User: The target is a DUF1444 family protein from an unclassified Bradyrhizobium.

Target sequence: MVDMSQRDREFCNQALAYLKRALPKDESDPAKIELSLEDSPVLTDLNNGLMAAYLVDAADRYQYVQNGHLARADLTQAELHRLGVANLLALFEQRSLRIEAFGNCFAVLCGGDFEASALLIDTFWDEGLADLAPNGFIAAVPCRDILAFCDAANPSGLQELRQLIERARNADHPISSALYRRSAAAWELYLD

Starting binder: MKFYFLPPKDDLLKFGIPKDIIPKKKYSNEDYAELLRLYFKGKKEGKSIEELDEIAIDWFKSK

The two are predicted to dock like this:
């Protein structure tokens, strides 16, 4: 008989970090739901209008890691985040992630489920791609399959990112219509 | 602590409702929220996975 703690640990160990929009508190919204802490998805607030969630691949769908899974696995949220980012990086390596230029910008391409989530991989921005934006990164994540970026000192690139955001406004899996600046190993809202 | 959640349409899959029992028809966010409330109520009552799937099937039939 498999220990329930071992089952939940094996579940959590497979998690992929996944970028989400932070949900506003709107007590008047008729579609809001209240979940117990146990049933609520594990979420890490990025303090910029975005959050990280954690998904496990379950055949024909992705499932949230919920706080109950984490507690039974005896893992901290910080440990789950590190596992989720490491697993996501490994997935990108397995799927041969590409960076493609378009106009004055670059886009991340890797199968359509996790492109925006690449925002969460700090070594990607602080080490691997740094030469593409010598004056720092500005990025757009309008939906789950789009991450585009340009150099912060490139006004044509910034305009092209805003146009991309507008073209993606009806995407199936929307995330954010804002721009983000990489600063001090974090992403901040970019307000020009 | 309470979690308030406005589900996007695909969140049902992420909470474990099987894709093959979700009709192709469009439903409002309020409809999906109602289904999630019933689903989690059943889970709290100790219902099996099969019983939870039947709750979802019956709910879609009623809509």
């Amino acid at each position: 008989m498999v220990d329930m703690s071992q089952r939940d640990r094996e579940f959590c160990n497979q998690a992929l970090a996944y970028l989400k929009r932070a949900l506003p508190k709107d007590e008047s919204d008729p579609a809001k739901i209240e979940l117990s802490l146990e049933d609520s998805p594990v979420l890490t607030d990025l303090n910029n209008g975005l959050m990280a969630a954690y998904l496990v691949d379950a055949a024909d769908r992705y499932q949230y890691v919920q706080n109950g899974h984490l507690a039974r696995a005896d893992l901290t949220q910080a440990e789950l985040h590190r596992l989720g980012v490491a697993n996501l990086l490994a997935l990108f390596e397995q799927r041969s992630l590409r960076i493609e230029a378009f106009g004055n910008c670059f886009a991340v391409l890797c199968g359509g489920d996790f492109e925006a989530s690449a925002l969460l991989i700090d070594t990607f921005w602080d080490e691997g791609l740094a030469d593409l934006a010598p004056n720092g990164f500005i990025a757009a994540v309008p939906c789950r399959d789009i991450l585009a970026f340009c150099d912060a000192a490139n006004p044509s690139g910034l305009q092209e990112l805003r146009q991309l955001i507008e073209r993606a406004r009806n995407a199936d899996h929307p995330i954010s219509s804002a721009l983000y600046r990489r600063s001090a190993a974090a992403w901040e809202l970019y307000l020009d | 602590m309470k979690f308030y959640f406005l589900p996007p349409k695909d969140d049902l899959l992420k909470f474990g409702i099987p894709k093959d029992i979700i009709p192709k028809k469009k439903y409002s966010n309020e409809d999906y929220a109602e289904l999630l409330r019933l689903y989690f109520k059943g889970k709290k009552e100790g219902k099996s996975i099969e019983e939870l799937d039947e709750i979802a099937i019956d709910w879609f039939k009623s809509k």

All structures and binding effects discussed here are computed predictions, not experimental measurements.

If the binder carried K43->E, would its binding to the target get stronger?

Reply: No, it is predicted to weaken sharply. K43, in the binder's second helix, forms a salt bridge with target D39. Glutamate would put two negative charges together, so repulsion is a likely cause, though the mutant has no reliable bound structure to show it.

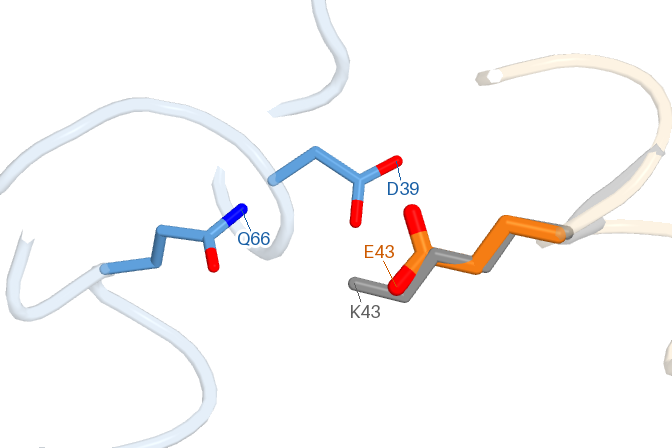
K43->E overlaid on the reference pose near target D39 and Q66, with the old side chain gray, the new one orange and target residues blue. The close-ups each come from a single predicted structure, whose polar contacts are dashed; the discussion ignores those that don't recur across predictions.

User: Should I prioritize Y4->E/D11->L when choosing which binders to make?

Reply: No, predicted binding falls steeply. Y4, on the binder's strand, rests against target K32 and E34, while D11, in its first helix, hydrogen-bonds to target Y64. Glutamate may repel E34, and leucine cannot make that hydrogen bond. The mutant cannot be placed with confidence, and either substitution could be responsible.

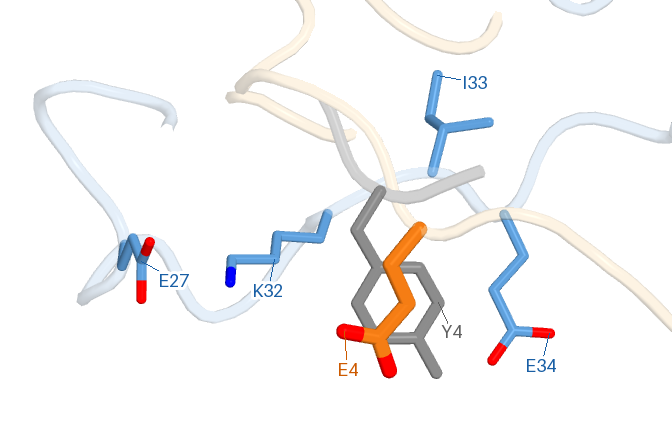
Y4->E with target K32, I33 and E34.

User: Weaker or stronger: the binder with G16->Y/P18->Y?

Reply: Much weaker, by prediction. Both binder loop residues graze target R61, and G16 also grazes target Q63. No dependable pose emerges with the tyrosines. Two large rings may crowd this spot, or the loop may need the backbone shapes that glycine and proline favor.

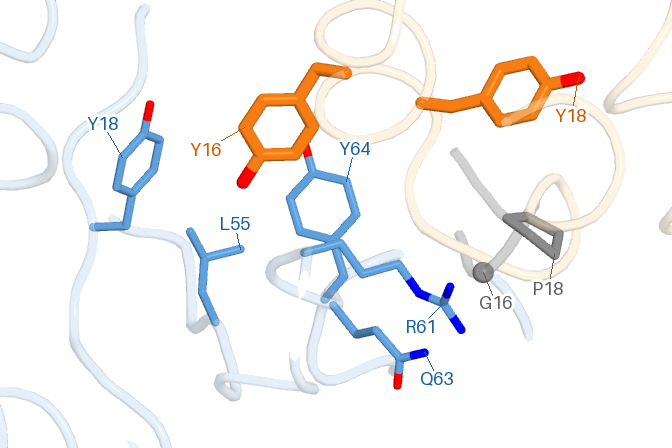
G16->Y/P18->Y overlaid on the reference pose near target R61, Q63 and Y64.

User: Would L13->F help or hurt the interaction with the target?

Reply: It is expected to hurt badly. L13, in the binder's first helix, only brushes target R61, Y62 and Q63. A rigid aromatic ring may fit this largely polar patch poorly, but the mutant yields no trustworthy contacts to confirm that.

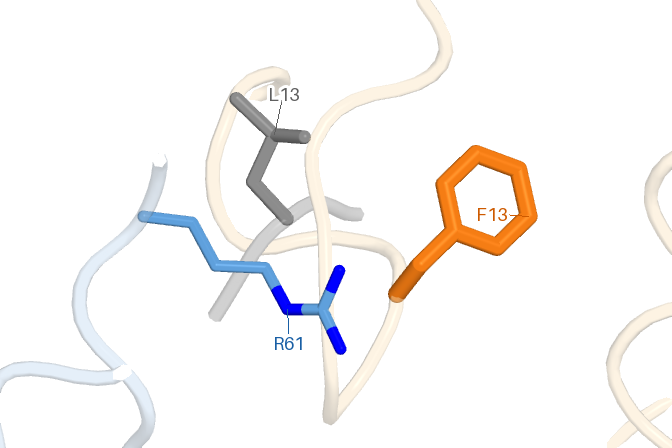
L13->F overlaid on the reference pose beside target R61.

User: Predict the consequence of F3->Y/K14->G for target engagement.

Reply: Probably stronger engagement, and this mutant replaces the starting binder as the reference. On the binder's strand, Y3 keeps the packing against target L35, P41 and L43 and adds L23, though it loses the S40 contact and the backbone hydrogen bond to L35. Binder G14 gives up lysine's packing against target L55 and Y64 but retains the backbone bond to Y64.

Nearby, binder K9 and D11 gain salt bridges to target D172 and K20, respectively, and binder D10 gains a hydrogen bond to target Y18. Binder F40 and K43 let go of target D39. Glycine may allow the first helix to settle differently, but the two substitutions' contributions are not separated here.

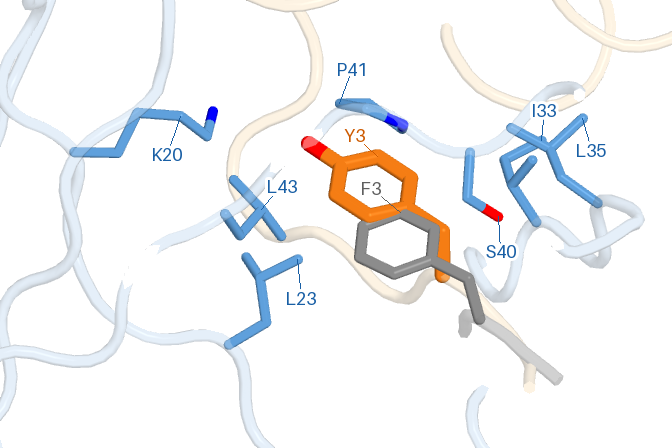
F3->Y among target L23, L35, P41 and L43.

User: Does Y3->L/D10->I make the binder–target association less stable?

Reply: Yes, the modelled association becomes less stable. Binder L3 regains the backbone bond to target L35 and shifts its packing to L37 and S40. Binder I10 lies against target D172 and H173 but cannot make aspartate's hydrogen bonds to Y18 and H173. Losing the ring, the polar group or both may account for the decline.

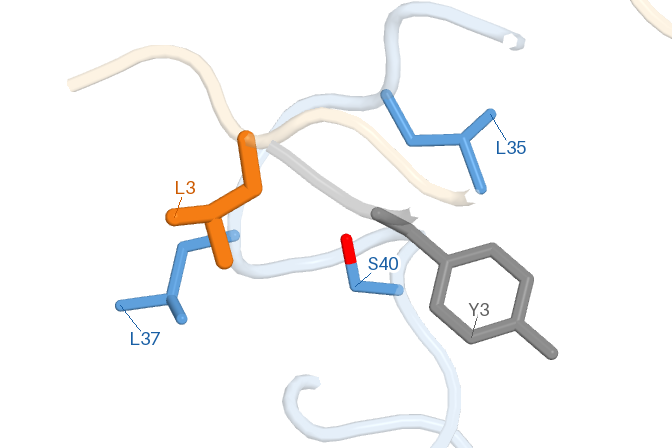
Y3->L near target L35, L37 and S40, with the reference binder overlaid on the mutant's pose.

User: If the binder carried L6->E/K9->E, would its binding get stronger?

Reply: No, it is predicted to weaken instead. On the binder's strand, position 6 trades packing against target P24 for a salt bridge with R21. In the first helix, reversing the charge of K9 removes its bridge to target D172 and most of its contact with H173. An acid facing D172 plausibly outweighs the new pairings, which include binder D10 with target R144.

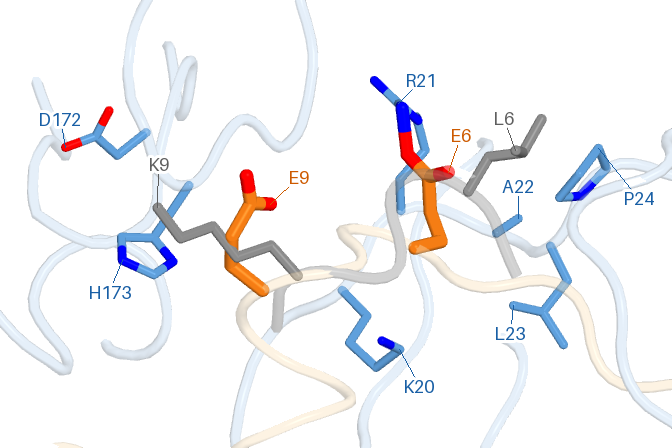
L6->E/K9->E with target R21, P24, D172 and H173.

User: Should I prioritize K44->A?

Reply: There is no particular reason to, as predicted binding is about unchanged. Neither lysine nor alanine at this position in the binder's second helix makes lasting contact with the target.

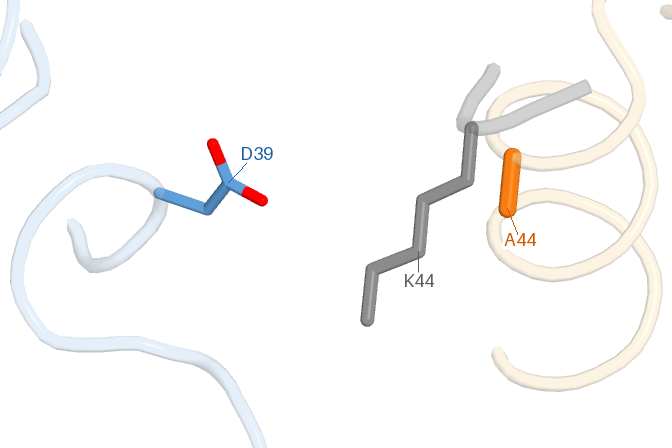
K44->A with target D39.

User: Weaker or stronger: the binder with D11->W/G16->E?

Reply: Far weaker in the prediction. Tryptophan removes the binder carboxylate that pairs with target K20 and hydrogen-bonds to Y64. Binder G16 bonds through its backbone to target R61 and Y62, an arrangement that a side chain could disturb. With no convincing bound pose for the mutant, both explanations remain inferences.

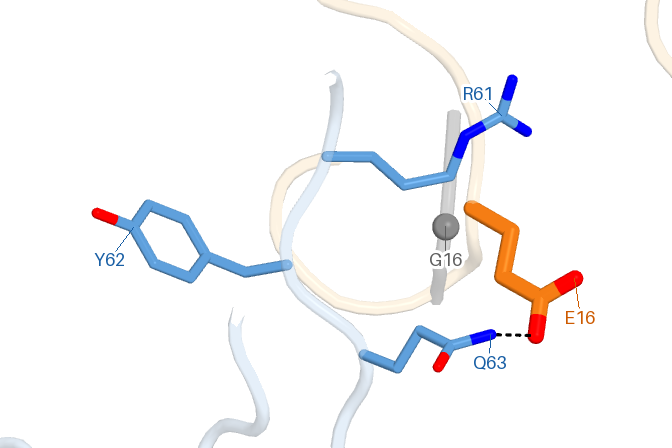
G16->E beside target R61, Y62 and Q63.

User: Would Y3->L/D10->S help or hurt the interaction?

Reply: Hurt, according to the prediction. Binder L3 again makes the backbone bond to target L35, but its side chain meets only S40. Binder S10 touches target H173 without hydrogen-bonding to it or to Y18. Neither serine nor isoleucine reproduces aspartate's bonds, but both mutants also carry L3, so the loss cannot be pinned on position 10.

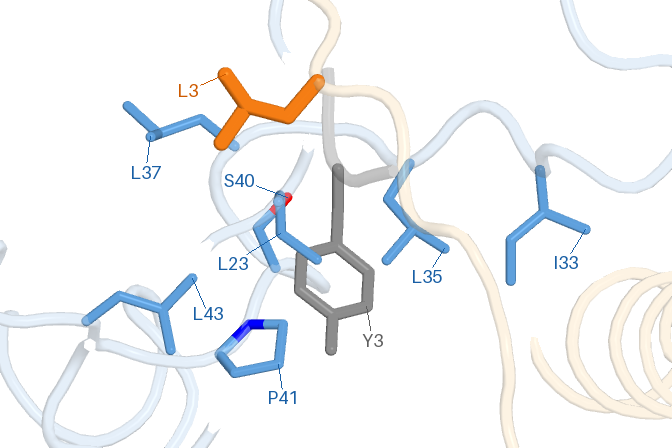
Y3->L with target L23, L35, S40 and P41.

User: Predict the consequence of L13->E for target engagement.

Reply: Stronger engagement is predicted, making this the new reference. Where leucine only skims the surface, binder E13 forms a salt bridge with target R144 and a hydrogen bond with H173. An acid appears to suit this polar site better than leucine or phenylalanine does.

Binder K19 also gains a bridge to target D113, although it nears the positive R144 and loses a backbone bond to D60. Binder D10 gives up its hydrogen bond to target H173.

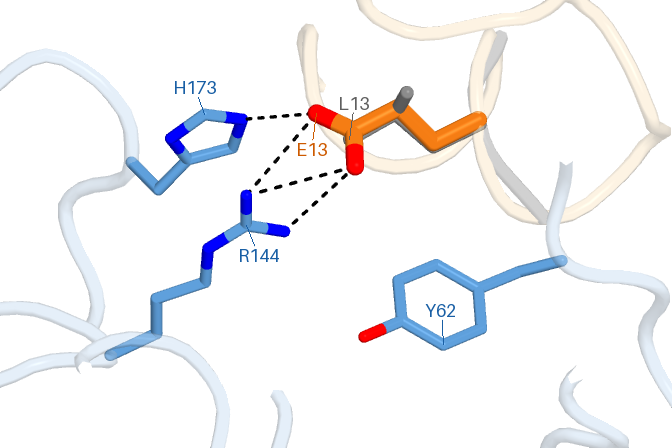
L13->E with target Y62, R144 and H173.

User: Does N29->P make the association less stable?

Reply: No, computed stability is about the same. In the binder's second helix, either residue makes only glancing contact with target A31. Binder E30 comes close to the similarly charged target D29, with no evident net cost. The reference keeps N29.

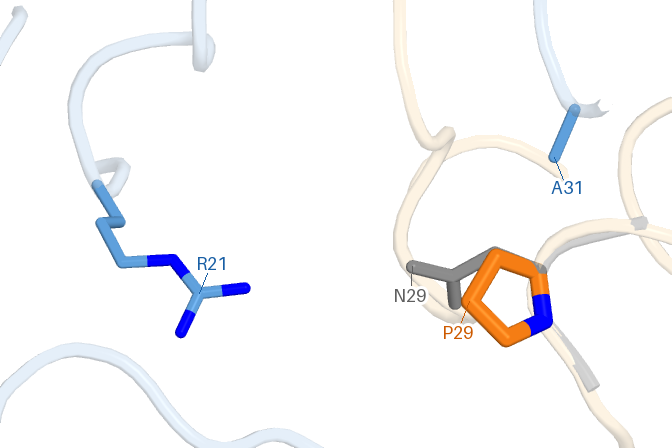
N29->P with target R21 and A31.

User: If the binder carried D11->E/L36->M, would it bind more strongly?

Reply: No, binding is expected to weaken. Binder E11 retains the bonds to target K20 and Y64, and M36 in the second helix still lies against target I33. Binder Y4 loses contact with target L23, but the contacts do not clearly explain the decline.

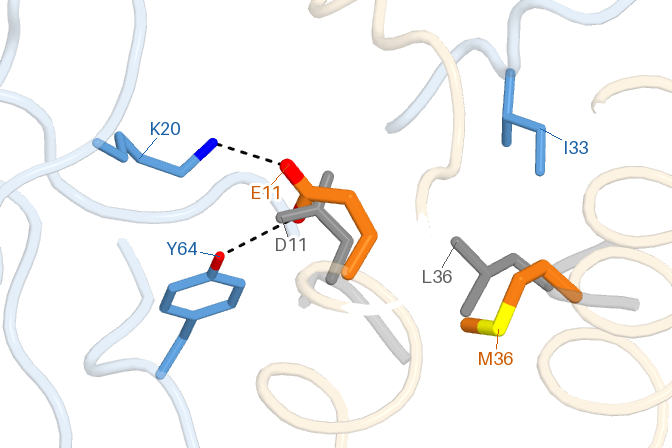
D11->E/L36->M with target K20, I33 and Y64.

User: Should I prioritize P7->V/P8->M?

Reply: Yes, predicted binding rises, and this becomes the reference. The two prolines, in the loop after the binder's strand, hardly reach target A31 and K20. V7 makes a backbone hydrogen bond with target A31 and packs against I33, while M8 reaches target L23. Unlike proline, valine has a backbone NH to donate, which may help extend the strand pairing, and both new side chains suit nonpolar neighbors.

Along the strand, binder Y3 regains its backbone bond to target L35 and meets L37, and binder Y4 hydrogen-bonds to target E34. The gain belongs to the pair of substitutions, since neither appears alone.

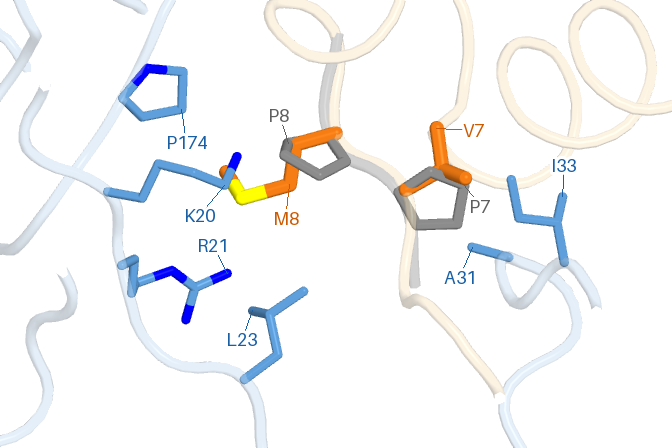
P7->V/P8->M with target K20, L23, A31 and I33.

User: Weaker or stronger: the binder with N29->D?

Reply: Neither, as modelled. Aspartate, like asparagine, scarcely contacts target A31, so the added charge finds no partner. Binder M8 picks up a contact with target R21 without clear benefit, and the reference stands.

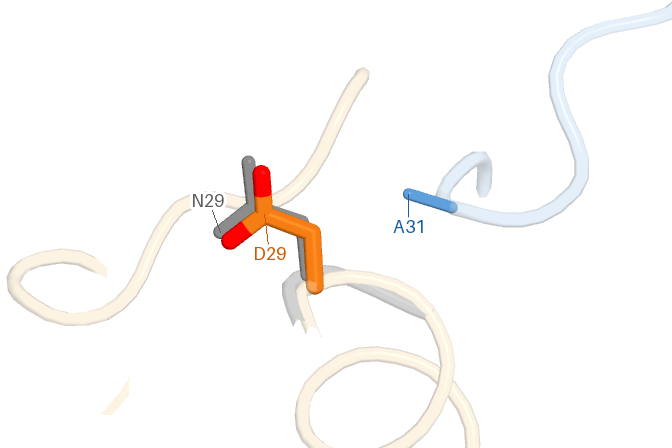
N29->D beside target A31.

User: Would D11->S/E13->P help or hurt the interaction?

Reply: It is predicted to hurt greatly. Binder S11 loses the salt bridge to target K20 and the hydrogen bond to Y64. Binder P13 leans on target R61 instead of bonding to R144 and H173. Removing both acids probably loosens the first helix from the target, and proline may also distort it. The strand is affected too, with binder F5 losing its packing against target I33.

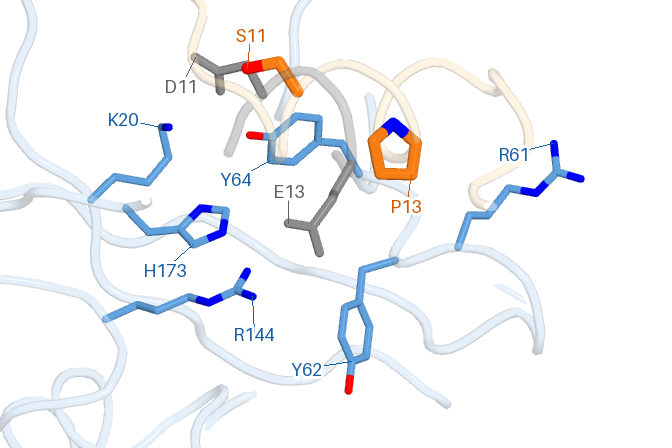
D11->S/E13->P with target K20, R61, Y64, R144 and H173.

User: Predict the consequence of Y3->F/I49->E for target engagement.

Reply: Probably no change in engagement, so the reference stays. Binder F3 keeps the backbone bond to target L35 and the packing against L37, suggesting that tyrosine's hydroxyl is dispensable here. In the binder's third helix, E49 stays against target R61 and adds a salt bridge, perhaps offset by the cost of pulling charged groups out of water.

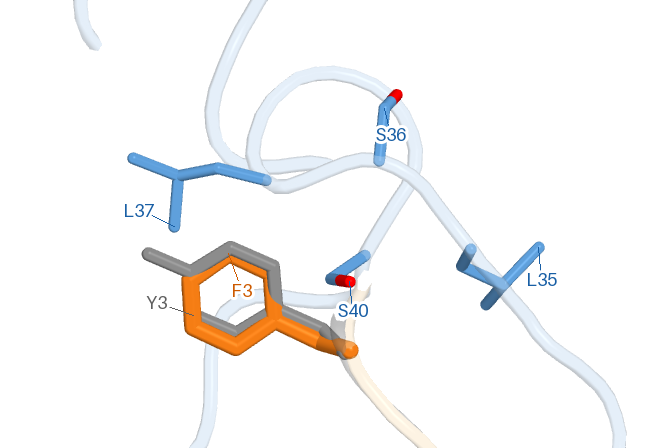
Y3->F with target L35, L37 and S40.

User: Which design is best overall?

Reply: The binder carrying F3->Y/P7->V/P8->M/L13->E/K14->G, which is predicted to bind far better than the starting one.

Its sequence: MKYYFLVMKDDLEGFGIPKDIIPKKKYSNEDYAELLRLYFKGKKEGKSIEELDEIAIDWFKSK

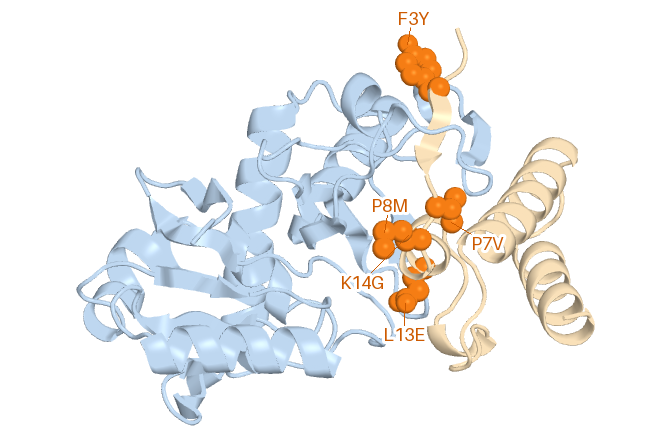
The whole final complex, with the target pale blue, the binder pale orange and side chains that differ from the start as orange spheres.

User: What does this target want from a binder?

Reply: The predictions favor a strand and adjoining loop whose backbone, at binder positions 3, 5 and 7, pairs with target L35, I33 and A31. Nonpolar packing surrounds this pairing: tyrosine or phenylalanine at binder position 3, together with F5, V7, M8, F15, L36 and F40, covers target L23, I33, L35, L37 and P41.

In the first helix, they favor matched charges: binder K9 facing target D172, aspartates at 10 and 11 facing target Y18, K20 and Y64, and glutamate at 13 facing target R144 and H173. That glutamate is the only gain traced to a single substitution. Glycine suits binder positions 14 and 16, which bond through their backbones.

The predictions argue against phenylalanine at binder position 13 and, in the starting design, glutamate at 43. Paired substitutions also caution against replacing the first helix's charges at 9 to 11, enlarging 16 and 18, or placing leucine at 3, proline at 13 or glutamate at 4 or 6. Positions 29, 44 and 49 appear tolerant, but the substitutions there bring no predicted gain.